A minibinder against fructose PTS transporter subunit IIA

A histidine on a beta strand marked the binding site on the fructose PTS transporter subunit IIA from Bacillota, with hydrophobic side chains beside it and charged ones around them. The binder, 67 residues long, met this surface with two helices.

Target sequence: MEIFKRNYLFLDVDVKRKEEAMNFIASKADELGISKDKQQTEEDLWNREKEFNTAIDETIAIPHTKSETINFPAVLIIKLKNSIDWGGENIKLIISFLTPKENKENIHLTMLSKISRKLIDEEFKLTLNQSNDANVVYKLIQNALNS

Starting binder: SDEEDLRYIRPVLGIIRILLWFIRRALEEGELDEEQRRQVEEAQETARELARLVAEAIERRRRRRRQ

Predicted starting complex, target first:
Amino acid sequence: MEIFKRNYLFLDVDVKRKEEAMNFIASKADELGISKDKQQTEEDLWNREKEFNTAIDETIAIPHTKSETINFPAVLIIKLKNSIDWGGENIKLIISFLTPKENKENIHLTMLSKISRKLIDEEFKLTLNQSNDANVVYKLIQNALNS
Amino acid sequence: SDEEDLRYIRPVLGIIRILLWFIRRALEEGELDEEQRRQVEEAQETARELARLVAEAIERRRRRRRQ
Repeated sequence: MEIFKRNYLFLDVDVKRKEEAMNFIASKADELGISKDKQQTEEDLWNREKEFNTAIDETIAIPHTKSETINFPAVLIIKLKNSIDWGGENIKLIISFLTPKENKENIHLTMLSKISRKLIDEEFKLTLNQSNDANVVYKLIQNALNS
Repeated sequence: SDEEDLRYIRPVLGIIRILLWFIRRALEEGELDEEQRRQVEEAQETARELARLVAEAIERRRRRRRQ
């Protein structure tokens, strides 16, 4: 099962605040058939965010949810045009894991594990943060997921 | 350096917290089949590896501050 596809990658996304970014995630999930209920998906992302801030550093946030509104597991990669506040951090990259509540496969755990190991690699982070070429970013993430 | 280790420790801890959140949810959802169990075990090993890296960075910082 493939949880990251070329059209799950969004570059130069022009949102001004965290609320707009959460709306963008839910909107794209709905448009792509990942979510069956945009409003509830957005609410479920916020409910998860209230447990603890999903910014992991001064650049990256990982908003995520396990929700009945998610049809199949997916990862969205969203590079922002400008940094936005995320619970006190000024992030510019969003990696969002969207997971069904009753998921019979935990492929998202495998993919998160693989990406997690790469996120501590300075060369990987630098390339991911600096590139605005869709082919470069897509290949970089796909390589991490197949590692 | 102290600055490099500090910049390293926080994001790795953040990643561990998120990974553990998903692991806990997977373990709470009922009986796991063989593939699901393998995926959980892989994620647990990743969390352990990341925790070891954090512990090493913390210890490097602690030694430098004592000197």

All structures and outcomes here reflect a computed picture of the interface, and none was measured at the bench. Each variant made one replacement in the parent sequence, meaning the best binder design up to that point.

The first replacement was A43N, in the second helix, where alanine rested against target L109. Predicted affinity decreased. The asparagine kept that contact and hydrogen-bonded to target S113, but binder F22, R25 and T46 each lost contacts. The larger side chain probably disturbed the surrounding fit by more than the new bond repaid.

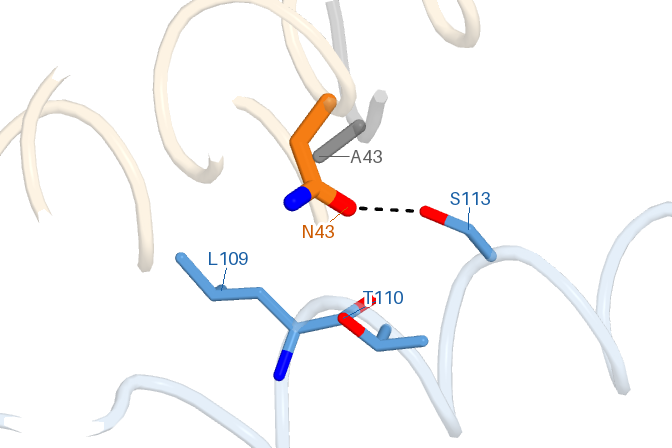
A43N beside target L109, T110 and S113, with the old side chain gray, the new one orange and target residues blue. These views use one predicted model apiece and draw its polar contacts as dashes; the text follows the consensus of the predictions, so the two can differ.

In the first helix, I18S replaced an isoleucine nestled among target F52, I62 and the histidine, H64. This variant was a far poorer predicted binder. Serine only grazed those residues, presumably leaving a hydrophobic hollow unfilled.

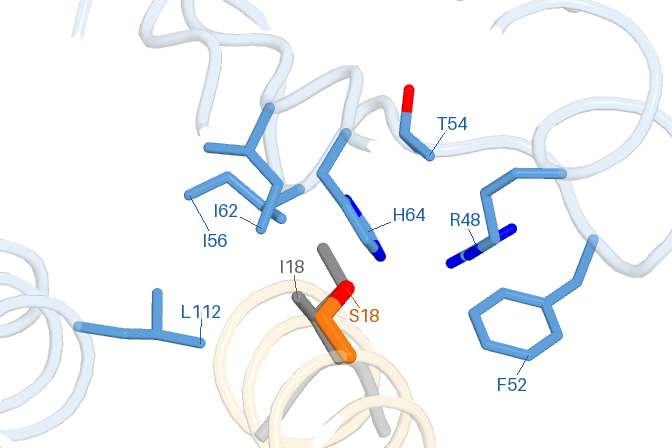
I18S with target F52, I62, H64 and their neighbours.

Next door, L19Y changed a leucine that lay against target L112. Computed binding went down sharply. Tyrosine reached both L109 and L112 of the target, but the binder shifted and its F22 lost touch with L112. The ring seemed too bulky to fit without displacing the helix.

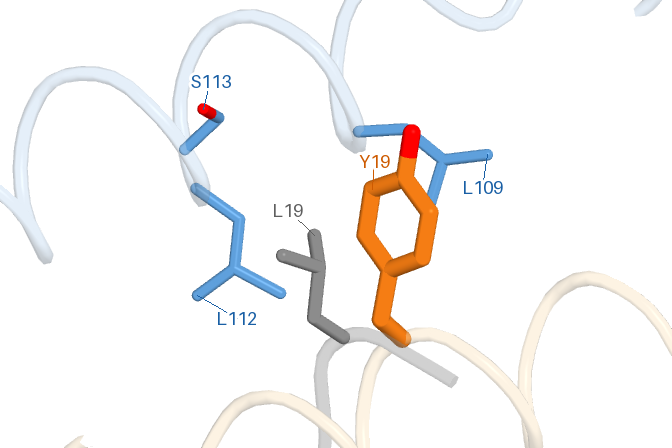
L19Y with target L109, L112 and S113.

I18Y put an aromatic ring where isoleucine had met target F52, I62 and H64. It was predicted to be harmful. The tyrosine kept I62 and H64 and exchanged F52 for target F97 and L112, while binder W21 and F22 lost target F52 and L109, respectively. Taken with the serine, this suggested a space sized for a medium hydrophobic residue.

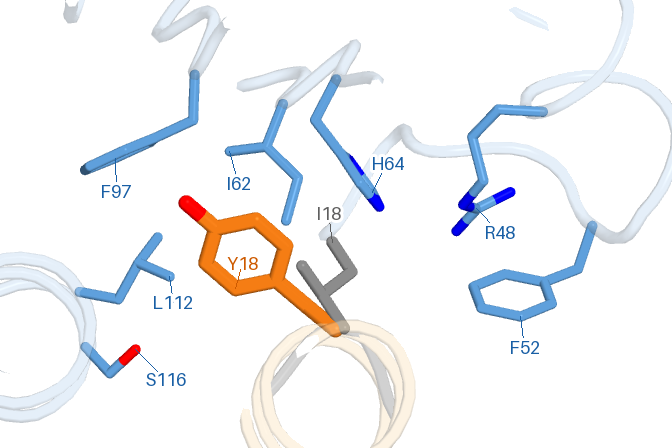
I18Y among target F52, I62, H64, F97 and L112.

R10L removed an arginine that formed a salt bridge with target E89. Predicted affinity stayed about level, and the parent sequence was retained. Leucine merely brushed target I56, so the bridge had apparently contributed little.

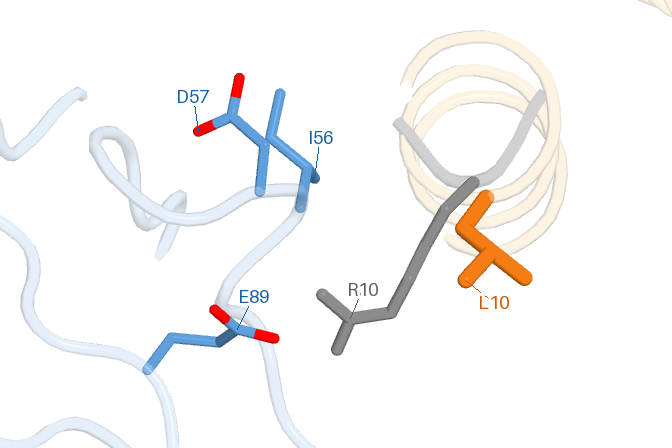
R10L near target I56, D57 and E89.

R10P exchanged the same bridging arginine for proline. This was predicted to be harmless, though it was not kept. Proline made scant contact with target I56, and binder Q36 picked up target N106. Proline often disrupts helices, but binder P11 may already have interrupted the backbone hydrogen bonding here.

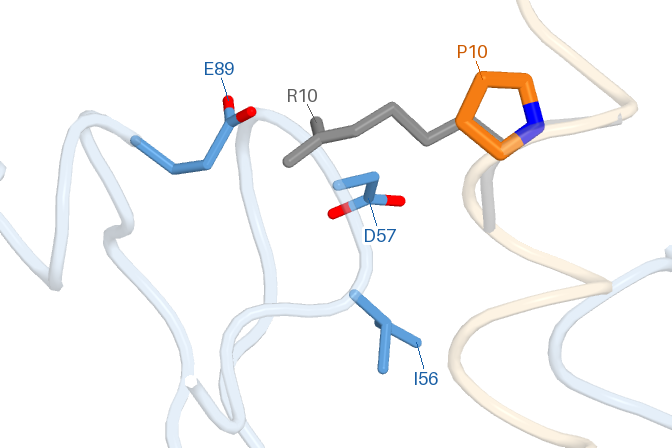
R10P near target I56, D57 and E89.

F22A took away a ring enclosed by target H64, F97, H108, L109 and L112. Computed binding fell a long way. Alanine reached only L109, and binder W21 lost target T65 and K66. New contacts, including a salt bridge from binder R24 to target E51, evidently could not make up for the emptied pocket.

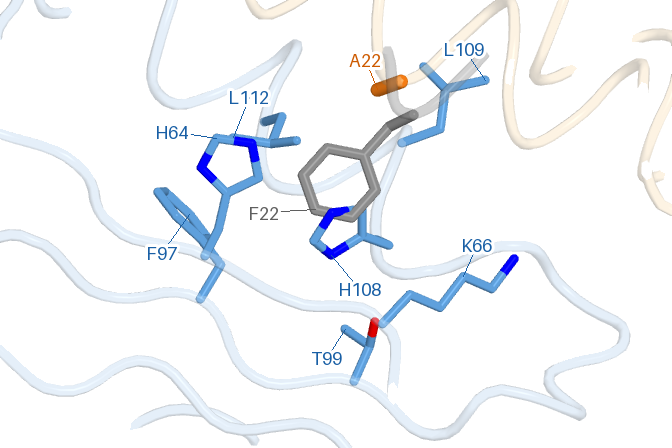
F22A with target H64, F97, H108, L109 and L112.

G14A added a methyl group where glycine had scarcely reached target I56. Predicted affinity increased, and A14 entered the parent sequence. Alanine now sat against I56 with no other contacts changing. It likely filled a small gap, and its greater preference for helices may also have steadied the backbone.

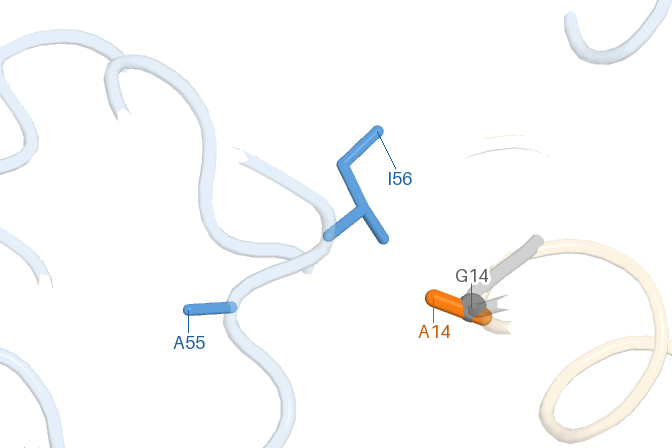
G14A beside target A55 and I56.

On that background, A43E placed an acid at the alanine facing target L109. The replacement was expected to hurt badly. Glutamate still touched L109, but binder Q36 and Q39 lost hydrogen bonds to the target backbone at N103 and N106, and binder T46 parted from target S113. As with asparagine, extra bulk seemed to unseat the second helix, perhaps worsened by a charge beside a leucine.

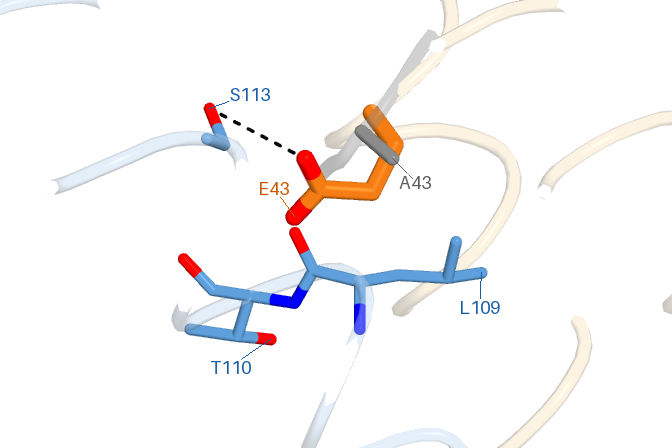
A43E with target L109, T110 and S113.

F22R substituted arginine for the ring held among target H64, F97, H108, L109 and L112. The result was a much poorer predicted binder. Arginine made none of those contacts and lay near the like charge of target R48. The binder moved, separating its I18 from target H64 and its L19 from target L112. Both replacements at this position pointed to a need for a large nonpolar group.

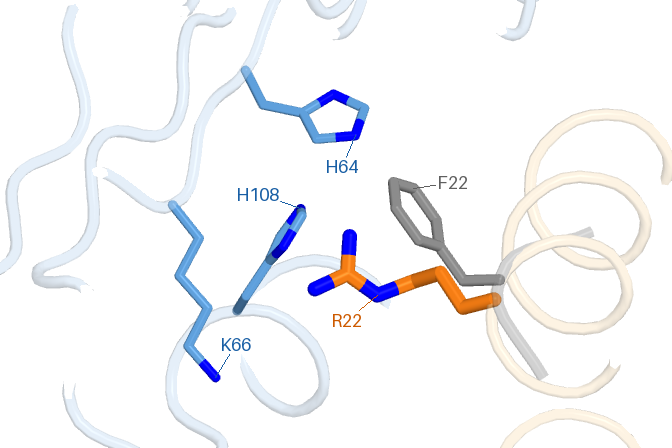
F22R with target H64, K66 and H108, the old binder laid onto the new pose.

P11M replaced a first-helix proline that touched target D57. Computed binding went up, and M11 joined A14 in the parent sequence. Methionine kept D57 and extended to target I56, I120 and K125. Binder L50 also met I120, while binder Y8 and V12 let it go. A long, flexible side chain probably covered this patch better, and removing the proline may have regularized the helix.

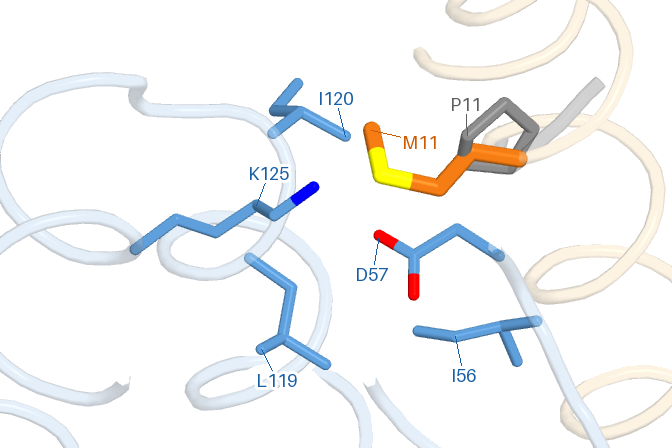
P11M with target I56, D57, I120 and K125.

M11Y then exchanged that methionine, with its contacts to target I56, D57, I120 and K125, for tyrosine. Predicted affinity hardly moved, so methionine stayed. Tyrosine traded I120 for target L119 and hydrogen-bonded to the L119 backbone. The patch appeared to accept either large side chain.

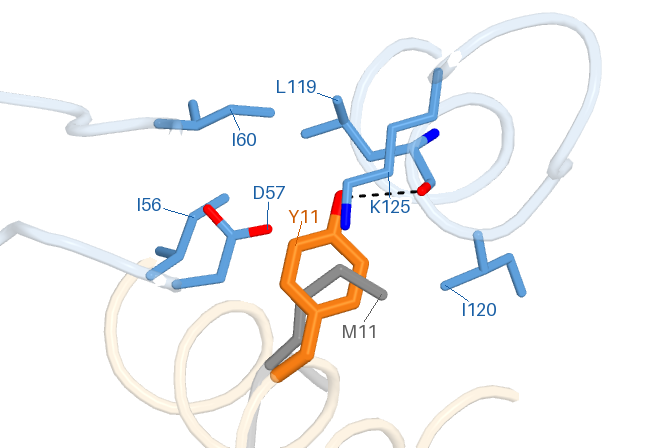
M11Y with target I56, D57, L119, I120 and K125.

In the second helix, Q39G removed a glutamine that leaned on target N106 and hydrogen-bonded to its backbone. The change was predicted to be harmless and was not carried forward. Glycine made almost no contact, while a salt bridge appeared between binder R7 and target E58. The glutamine's bond may have been worth little, or its loss was offset elsewhere.

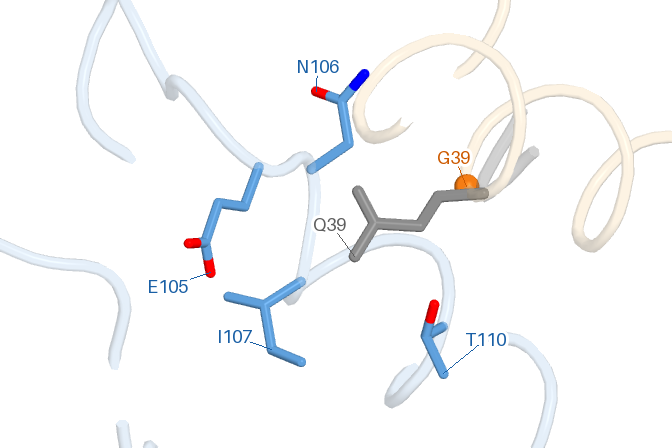
Q39G near target E105, N106, I107 and T110.

A14F enlarged the alanine lying against target I56. Computed binding went down. Phenylalanine still touched I56 and nothing was lost elsewhere, so the contacts did not explain the result. One possibility was a gap with room for a methyl group but little more.

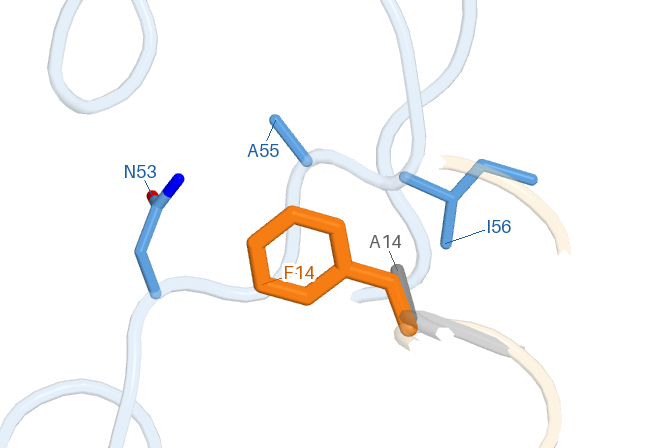
A14F beside target N53, A55 and I56.

E45R reversed the charge of a second-helix glutamate that had no lasting contact with the target. Predicted affinity was essentially unchanged, and the parent sequence stood. Arginine found no stable partner either, as would be expected for a position facing solvent.

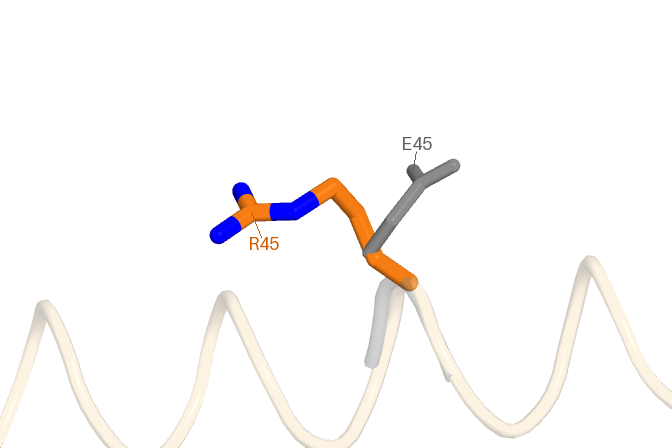
E45R, with no target residue close enough to be drawn.

E29Q neutralized a glutamate that, in the current parent sequence, formed a salt bridge with target K66. It was expected neither to help nor to hurt, and was set aside. Glutamine hydrogen-bonded to the backbone of target N103 instead, plausibly an even trade of polar contacts.

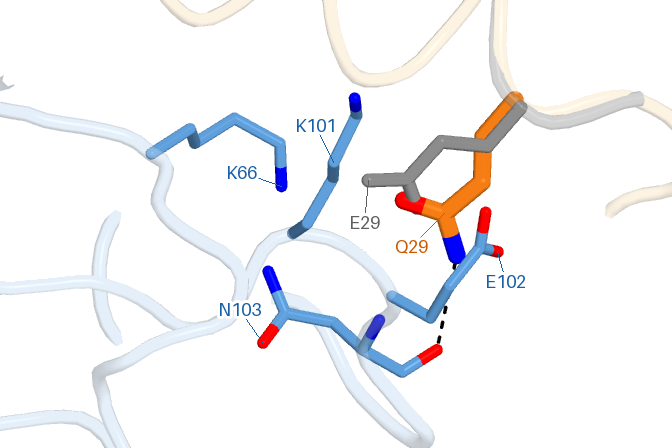
E29Q with target K66, K101, E102 and N103.

Y8F removed the hydroxyl from a tyrosine that by now only skimmed target I120. Computed binding held steady, and tyrosine remained. Phenylalanine settled more closely against I120, but that contact apparently added little.

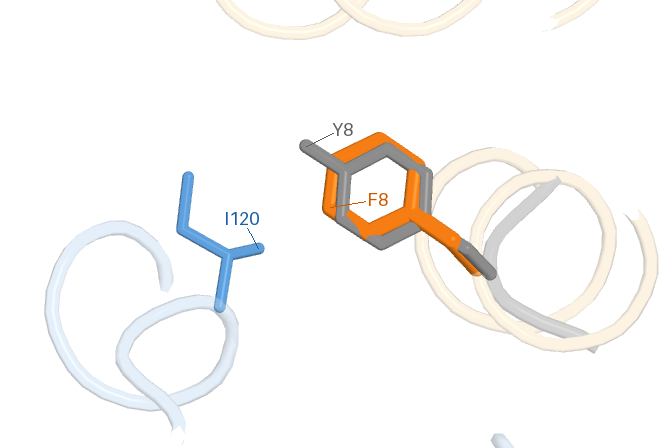
Y8F beside target I120.

W21L replaced a tryptophan that spread across target R48, F52, H64, T65 and K66 and hydrogen-bonded to target E51. This was predicted to be harmful. Leucine held only R48 and F52, and binder R25 came near the positive charge of target R48. The broad indole and its NH donor probably suited this partly polar surface in a way leucine could not.

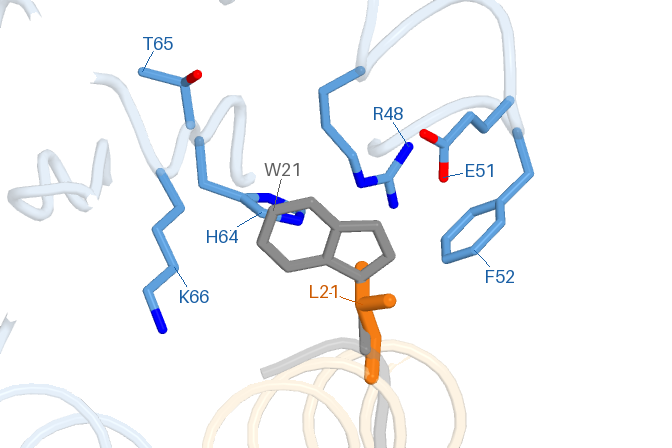
W21L with target R48, E51, F52, H64, T65 and K66.

The best design overall carried G14A and P11M. It was a far better predicted binder than the starting design, and its interface was modelled with confidence.

Final binder: SDEEDLRYIRMVLAIIRILLWFIRRALEEGELDEEQRRQVEEAQETARELARLVAEAIERRRRRRRQ

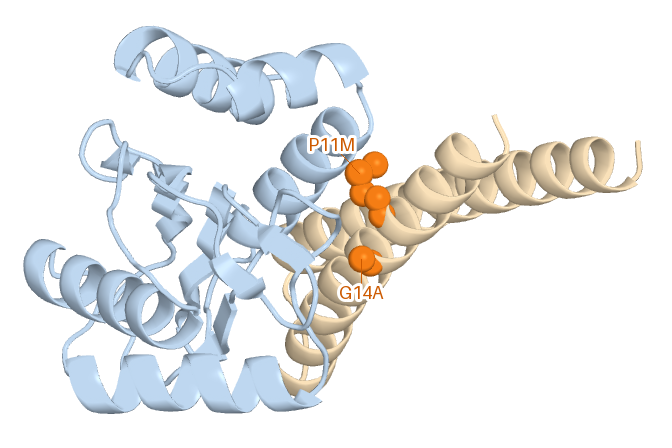
The whole final complex, with the target pale blue, the binder pale orange and the side chains changed by P11M and G14A as orange spheres.

For this target, the predictions favored a hydrophobic face on the binder's first helix, closely fitted around target H64. That meant a large nonpolar ring at binder position 22, a broad, hydrogen-bonding tryptophan at 21, and medium aliphatic side chains at 18 and 19. Toward target I56, they preferred alanine at binder position 14 to either glycine or phenylalanine, and methionine or tyrosine at 11 to proline. On the second helix, they favored keeping position 43 small where it faced target L109.

Binder positions 8, 10, 29, 39 and 45 tolerated the replacements tried, and individual salt bridges or hydrogen bonds there seemed to matter little. The changes to avoid, on these predictions, were shrinking the side chains at 18, 21 or 22, crowding 14, 18, 19 or 43, and bringing charge to 22 or 43.